# Side-chain swaps in a nanobody against an MmcQ/YjbR family protein

The target, an MmcQ/YjbR family DNA-binding protein from Bacteroidota: MTLEDLRQTCISLPHVTEDVKYGTDLCFSIGNKIFCGTRIEGPFRTGIKCEESDFAHLVEREGIVPMPRLSKTFWIRIEKANSLTPAEWKNYLRKSYALVLSTLPLKVRQSLK

The starting binder, a 125-residue nanobody: EVQLVESGGGLVQAGGSLRLFCAASGFSISDYLMAWLRQAPGKRREWVAYITRDGYTLYADSVRDRFTISRDNAKNTVSLQMNSLKPEDTAIYFCAAVDPDEDKPNRGDFGADHWGQGTQVTVSS

Computed backbone of the complex, before any changes:
């Protein structure tokens, strides 16, 4: 998974916006809430939101840890691109998008239509 | 001392082109992720283009396919070629350098390590 591959997967989802935050991170949002953030250059680091059941087994993999300060909401930090297969990357990115979309206020979700 | 100096801004008609330059002194850009950002009147500063140490480029959607960022590490310069300019591109354009290996937890909005003072670009209709 390269940065461009990850970017293309994220921006292909409906209503996704992208922005650079903290000087080093490319962040993808729906309804102004981030569902994926990735380091542009330097040590690989990608954060996504998971379902509780997915979180439980993913954090046991080498290169995947609970995201600092966000583990209670089941965010993970992926520190090695090969800790997920290409198919798993697409699957978990799409799930993160869906989870964050579901947390938006109803009015915001309706305006995205 | 460390300095980034932008040049090449000015007034141009819509559809025209400009090339911005950013010259660094006091440090080597070869160790840095280099970026252009812009700030329009009354708006927040926004990213425009990034170029990594090994030459990978990223562009904001509003400028993709119209702007081209490049770096010349030997000359210690970064440039931004801006084609098909629109009135919406009117802004002060800033050059920035970011150490991609450094974590600074309180970087603020963008968090660049070095900034230029900016160059004005004005696009008339």
């Amino acid at each position: 998974m390269t940065l461009e591959d990850l970017r293309q997967t994220c921006i292909s989802l409906p209503h996704v916006t992208e922005d650079v935050k903290y000087g080093t991170d490319l962040c993808f949002s729906i309804g102004n809430k981030i569902f994926c953030g990735t380091r542009i250059e330097g040590p690989f680091r990608t954060g996504i939101k998971c379902e509780e059941s997915d979180f439980a087994h993913l954090v046991e993999r080498e290169g995947i840890v609970p995201m600092p300060r966000l583990s209670k909401t089941f965010w993970i930090r992926i520190e090695k691109a090969n800790s997920l297969t290409p198919a798993e990357w697409k699957n978990y990115l799409r799930k993160s998008y869906a989870l964050v979309l579901s947390t938006l206020p109803l009015k915001v979700r309706q305006s995205l239509k | 001392e460390v300095q980034l100096v932008e040049s090449g801004g000015g007034l141009v008609q819509a559809g025209g082109s400009l090339r911005l330059f950013c010259a660094a002194s006091g440090f080597s850009i070869s160790d840095y992720l280099m970026a252009w950002l812009r700030q329009a009147p009354g708006k927040r500063r926004e990213w425009v283009a990034y170029i990594t140490r090994d030459g990978y480029t990223l562009y904001a959607d509003s400028v993709r396919d119209r702007f081209t960022i490049s770096r010349d590490n030997a000359k210690n310069t970064v440039s931004l070629q801006m084609n098909s300019l629109k009135p919406e591109d009117t802004a002060i354009y800033f050059c920035a350098a970011v150490d991609p290996d450094e974590d600074k937890p309180n970087r603020g909005d963008f968090g660049a390590d070095h900034w230029g003072q900016g160059t004005q670009v004005t696009v008339s209709s």

Numbering runs sequentially along each chain, not by an antibody scheme. The site covers target residues L3, E4 and R7 on a helix, along with strands and loops spanning T17 to L26 and R39 to R45. The binder's CDR2 loop lies against the helix and target I40 and E41, while CDR3 reaches target Y22, G23, R39 and R45. CDR1 and the framework also make contact.

All structures and outcomes here are computed rather than measured. Each variant carries swaps in the binder and is compared with the reference, the best design so far.

## R to N at position 53, V to S at position 98

Problem: What happens to affinity for the target when these swaps enter the binder?

Solution: Predicted affinity falls sharply. In the reference, R53 in CDR2 packs against target E41 and holds it with a salt bridge and a backbone hydrogen bond, while V98 in CDR3 only grazes target G23 and T24. The variant cannot be placed reliably on the target. Losing the positive charge is a plausible cause, but the pair hides each swap's share.

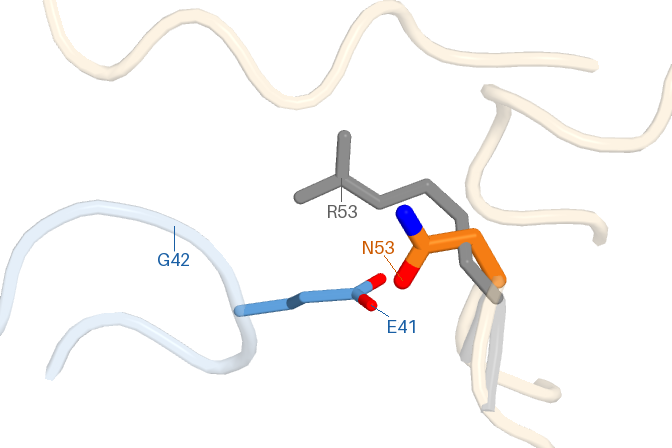
R to N at position 53 near target E41 and G42, laid onto the reference pose, with the old side chain gray, the new one orange and target residues blue. Throughout, dashed lines are the polar contacts of just the one model drawn; the text counts only contacts that most of the models share.

## D to E at position 101, P to S at position 105

Problem: Could you tell me whether these CDR3 swaps are likely to hurt the interaction?

Solution: No, they are predicted to help, and this variant becomes the reference. Binder E101 skims target R39, G42 and P43, just as aspartate does. P105 has no lasting contact, whereas S105 rests against target Y22. Binder Y50 and K104 gain packing on target G23 and T24 respectively, and binder G111 forms a backbone hydrogen bond with target Y22. Removing a rigid proline may let the loop settle differently, though neither swap can claim the gain alone.

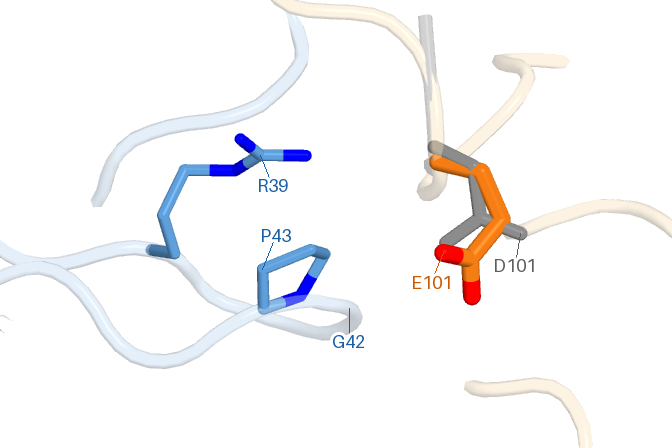
D to E at position 101, with target R39, G42 and P43.

## R to V at position 107

Problem: Which better describes this variant: a stronger binder than the reference, or a weaker one?

Solution: A weaker one, by prediction. Neither arginine nor valine at this CDR3 position keeps hold of the target, so the contacts do not explain the loss. R107 stays.

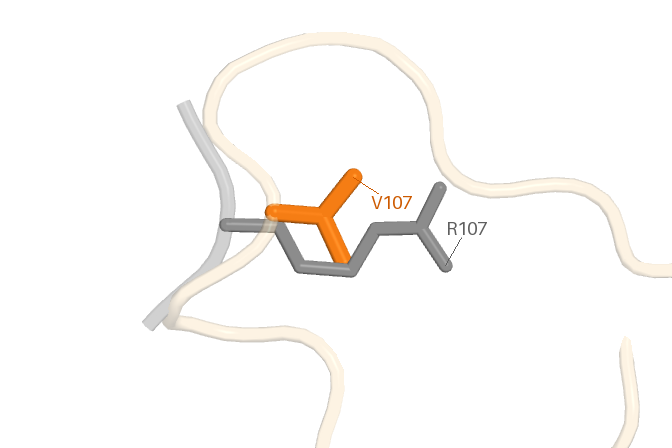
R to V at position 107, with no target residue close enough to draw.

## R to V at position 53

Problem: Relative to the reference, would this swap be expected to raise or lower binding?

Solution: It is expected to lower it greatly. Valine is short and uncharged, so it cannot reproduce arginine's salt bridge to target E41, and no dependable binding pose emerges. This single swap shows that R53 matters in the model, probably for its charge and reach.

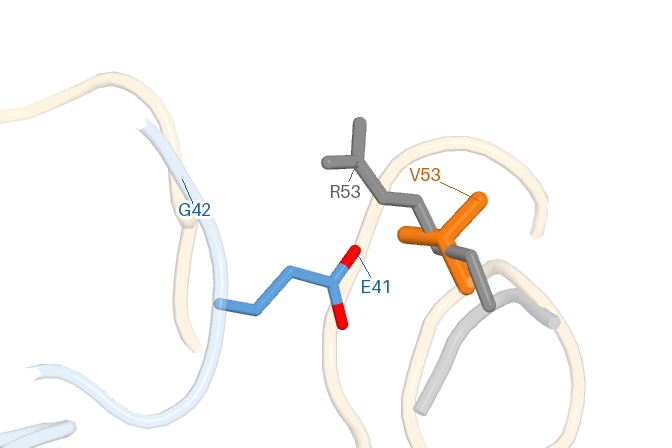
R to V at position 53, with target E41 and G42.

## K to Y at position 104

Problem: Would this swap make the binder better?

Solution: Probably not; predicted binding is worse. K104 in CDR3 leans on target T24. Tyrosine reaches both T24 and target Y22, but binder G111 loses its backbone bond to Y22. The added packing brings no net benefit, and the contacts leave the cause uncertain.

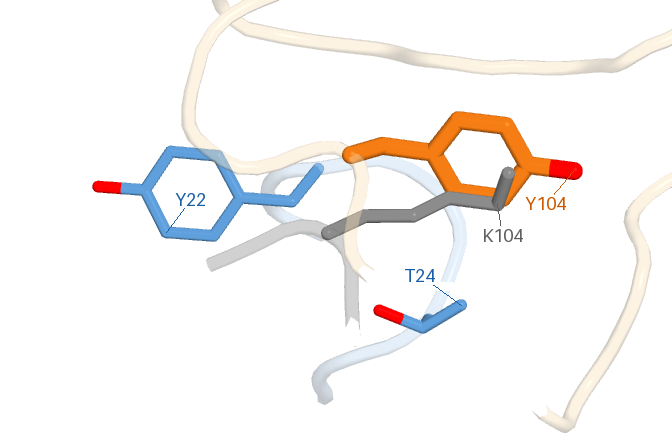
K to Y at position 104, with target Y22 and T24.

## Y to R at position 56, F to P at position 110

Problem: What happens to affinity when these swaps are introduced?

Solution: Computed affinity falls steeply. Y56 in CDR2 lies against target L3 and E4 and hydrogen-bonds to E4; arginine leaves that helix and merely brushes target I40 and E41. In CDR3, proline gives up F110's packing on target G23, and the neighboring G111 loses its bond to target Y22. Losing either aromatic ring could account for the damage.

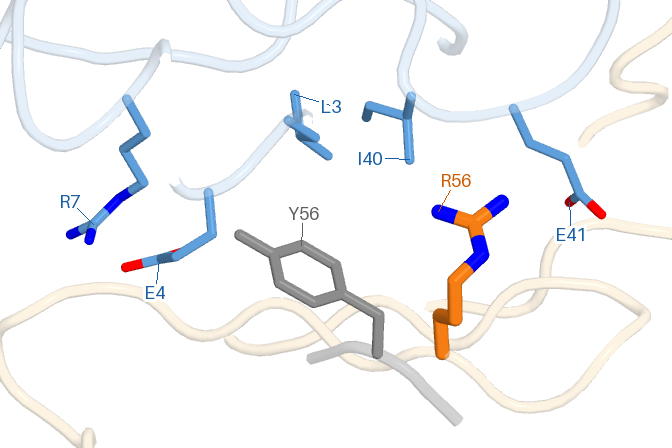
Y to R at position 56, with target L3, E4, R7, I40 and E41.

## Y to H at position 59, G to T at position 111

Problem: Could you say whether this pair is likely to hurt the interaction?

Solution: No, the predicted interaction stays about the same, and the reference stands. Position 59 in CDR2 has no persistent contact with either side chain. T111 trades glycine's backbone bond to target Y22 for a light touch on Y22 and G23, while binder F110 gains packing against target V20. Either these changes offset each other or that bond is worth little.

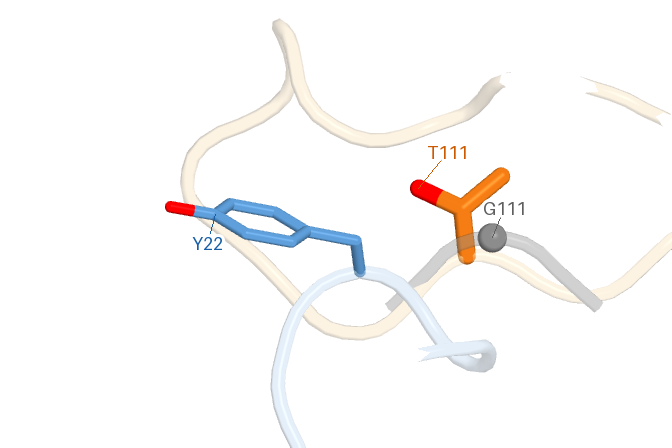
G to T at position 111, with target Y22.

## K to I at position 104, F to L at position 110

Problem: Is this variant a stronger binder than the reference, or a weaker one?

Solution: A much weaker one, as modelled. Binder K104 and F110 sit against target T24 and G23 respectively, but their replacements only skim that region. Binder S105 and G111 also lose their hold on target Y22. CDR3 appears to loosen along this stretch, though neither swap can be singled out.

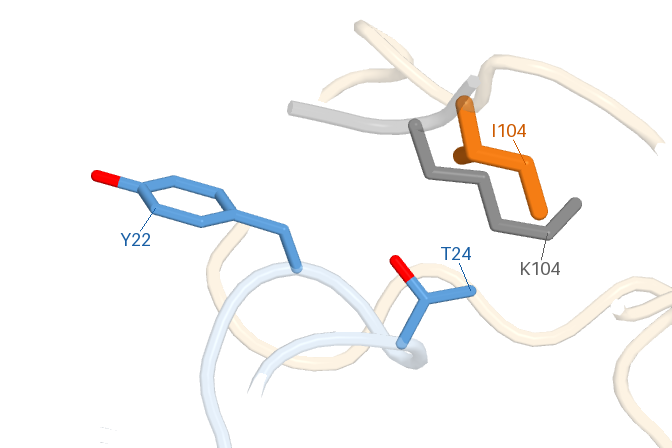
K to I at position 104, with target Y22 and T24.

## Y to F at position 59, F to V at position 110

Problem: Would these swaps be expected to raise or lower binding relative to the reference?

Solution: Lower it, the prediction says. Binder position 59 still makes no lasting contact. V110 only grazes target Y22 and G23, where phenylalanine packs against G23. Binder Y50 also slips off G23, and G111 loses its bond to Y22. The smaller side chain at 110 is the likelier cause, although it is not tested alone.

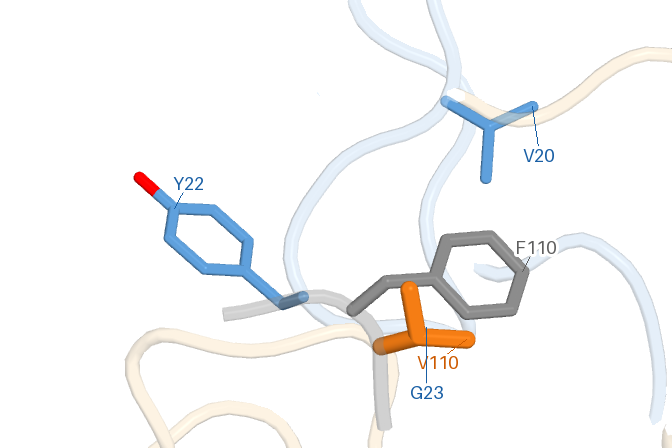
F to V at position 110, with target V20, Y22 and G23.

## L to M at position 58, E to F at position 101

Problem: Would these swaps improve the binder?

Solution: Probably not; it looks far worse in prediction. In the reference, L58 in CDR2 nestles against the hydrophobic target residues L26 and I40, and binder E101 lies near target R39, G42 and P43. The variant has no trustworthy pose, so its contacts cannot be read. Flexible methionine might fit the patch poorly, or phenylalanine might be too bulky at 101.

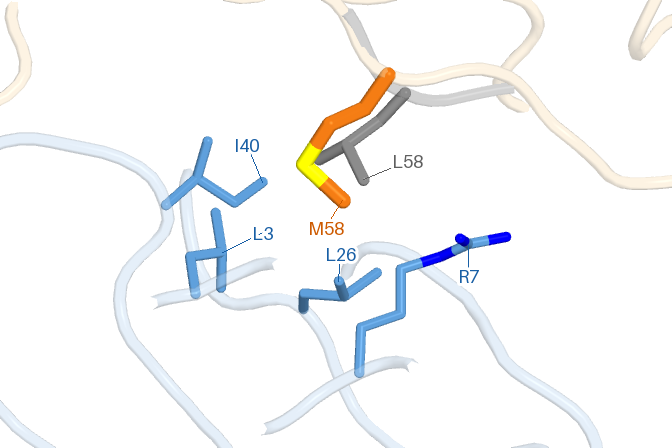
L to M at position 58, with target L3, R7, L26 and I40.

## V to Y at position 98

Problem: What happens to affinity when this swap is made in CDR3?

Solution: Predicted affinity rises, and the variant becomes the reference. Valine hardly reaches target G23 and T24, whereas tyrosine packs against T24, as L33 in the binder's CDR1 now does too. The larger ring may fill spare room here. The gain comes even though binder K104 leaves T24 and binder S105 and G111 lose their contacts with target Y22.

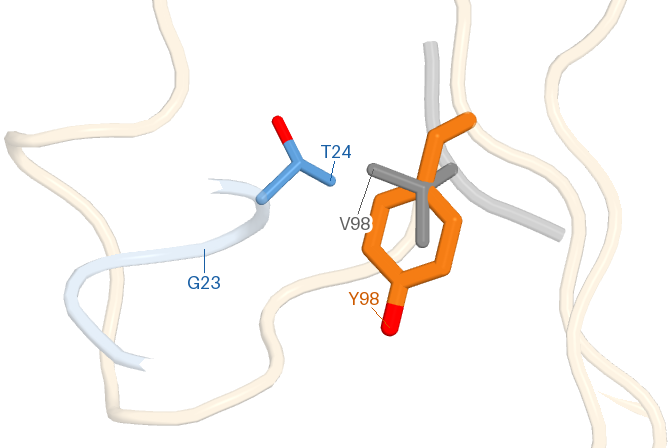
V to Y at position 98, with target G23 and T24.

## Y to S at position 50

Problem: Could you let me know whether this swap is likely to hurt the interaction?

Solution: No, it is predicted to help, and it joins the reference. Y50 in CDR2 presses against target V20 and I40, while serine makes no stable contact. Elsewhere, binder Y98 and S105 now pack against target Y22, and binder K104 returns to target T24. Binder W47 loses its hydrogen bond to target D19, but binder D54 no longer sits near the like-charged target E41. Removing bulk may allow better seating with less repulsion.

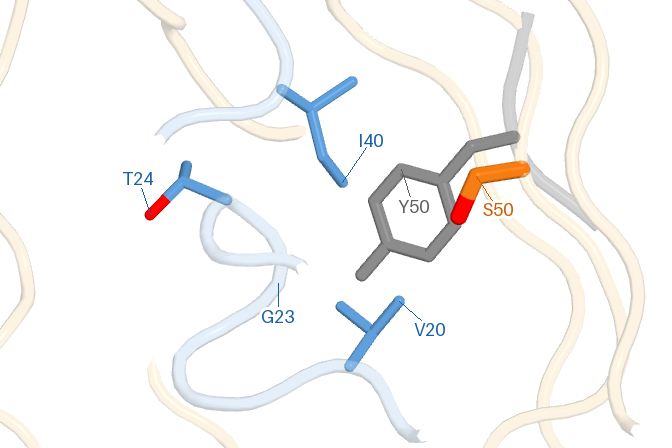
Y to S at position 50, with target V20, G23, T24 and I40.

## Y to R at position 56

Problem: With this swap on its own, is the binder stronger or weaker than the reference?

Solution: Weaker, according to the prediction. Arginine finds a hydrogen bond to the backbone of target I40 but forfeits tyrosine's packing on target L3 and E4 and its bond to E4. Although arginine could in principle pair with that glutamate, the helix seems better served by a ring bearing a hydroxyl.

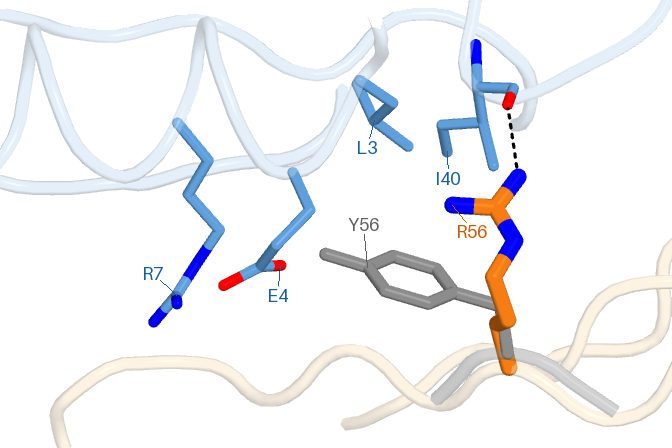
Y to R at position 56, with target L3, E4, R7 and I40.

## Y to V at position 98

Problem: Would returning to valine be expected to raise or lower binding?

Solution: Neither; predicted binding is about unchanged, and Y98 stays. Tyrosine covers target Y22, G23 and T24, while valine meets only G23, and binder L33 leaves T24. In exchange, binder F110 packs against G23 and binder G111 regains its backbone bond to Y22. Tyrosine's advantage apparently depends on context, fading once position 50 is serine.

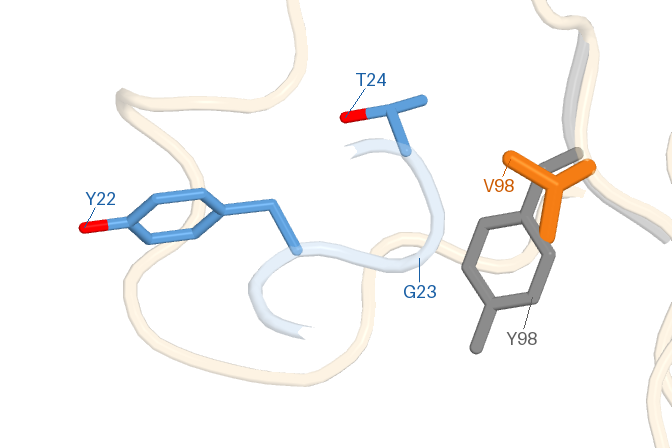
Y to V at position 98, with target Y22, G23 and T24.

## S to P at position 105

Problem: Would restoring proline make the binder better?

Solution: Probably not; modelled binding looks unchanged, and S105 stays. Proline gives up serine's contact with target Y22, and binder K104 comes off target T24, so these contacts seem dispensable here. This hints that E101 contributes to the earlier paired gain, but the intervening swaps prevent a firm conclusion.

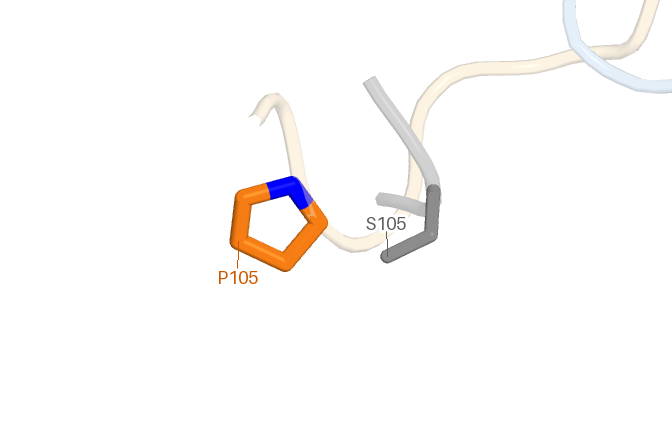
S to P at position 105, with the old binder laid onto the new pose and no target residue close enough to draw.

## R to L at position 53, D to E at position 103

Problem: What happens to affinity when these swaps are made together?

Solution: Predicted affinity drops a long way. L53 still packs against target E41 but lacks arginine's salt bridge and backbone hydrogen bond, whereas E103 in CDR3 preserves aspartate's salt bridge to target R45. Binder T52 leaves E41, and the acidic binder D54 comes close to it again. Binder Y98 and K104 lose packing on target Y22 and T24 respectively. Given the other position 53 variants, the missing arginine is the likely cause, though E103 may contribute.

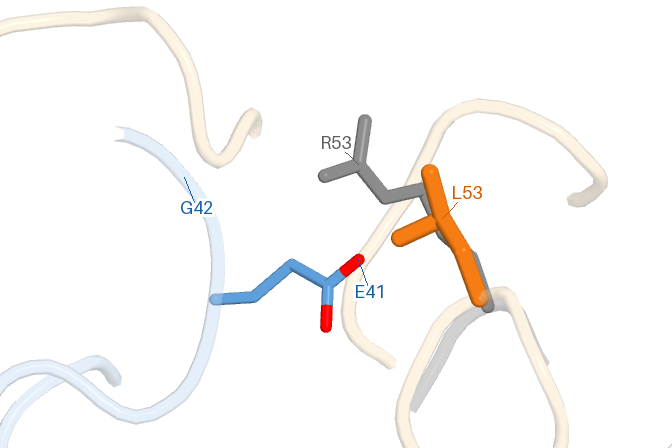
R to L at position 53, with target E41 and G42.

## The final design

The best design overall: EVQLVESGGGLVQAGGSLRLFCAASGFSISDYLMAWLRQAPGKRREWVASITRDGYTLYADSVRDRFTISRDNAKNTVSLQMNSLKPEDTAIYFCAAYDPEEDKSNRGDFGADHWGQGTQVTVSS

It carries Y to S at position 50, V to Y at position 98, D to E at position 101 and P to S at position 105. It is predicted to bind far better than the start, with a confidently modelled interface.

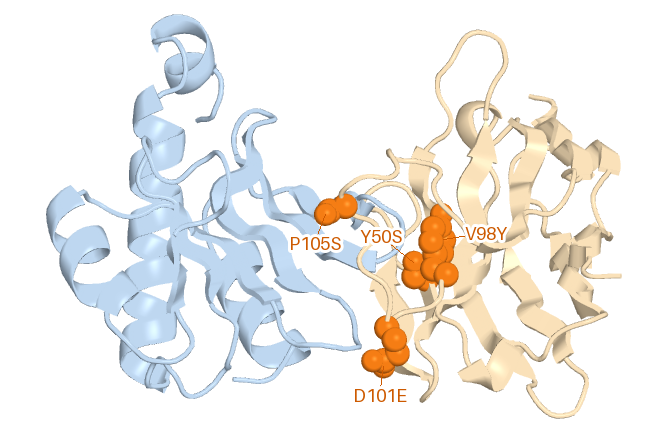
The whole final complex, with the target pale blue, the binder pale orange and side chains that differ from the start as orange spheres.

## What this target wants from a binder

The predictions most clearly favor arginine at binder position 53, paired with target E41, and tyrosine at 56, against target L3 and E4. They prefer a small serine to tyrosine at 50. The best design also keeps hydrophobic packing from binder L33 and L58 onto target I40 and from binder W47 onto target V20, plus salt bridges from binder R64 and D103 to target E18 and R45 respectively, though none of these is tested alone.

In CDR3, the predictions favor lysine over tyrosine at 104 and arginine over valine at 107. Glutamate at 101 and phenylalanine at 110 are sensible to keep, on the evidence of paired swaps only. In the final background, 98 accepts tyrosine or valine, and 105 serine or proline.

The swaps to avoid are those that neutralize position 53, put arginine at 56 or, less certainly, shrink 110. Contact at the swapped residue is a poor guide alone: added packing at 104 accompanies a predicted loss, while reduced packing at 50 accompanies a predicted gain.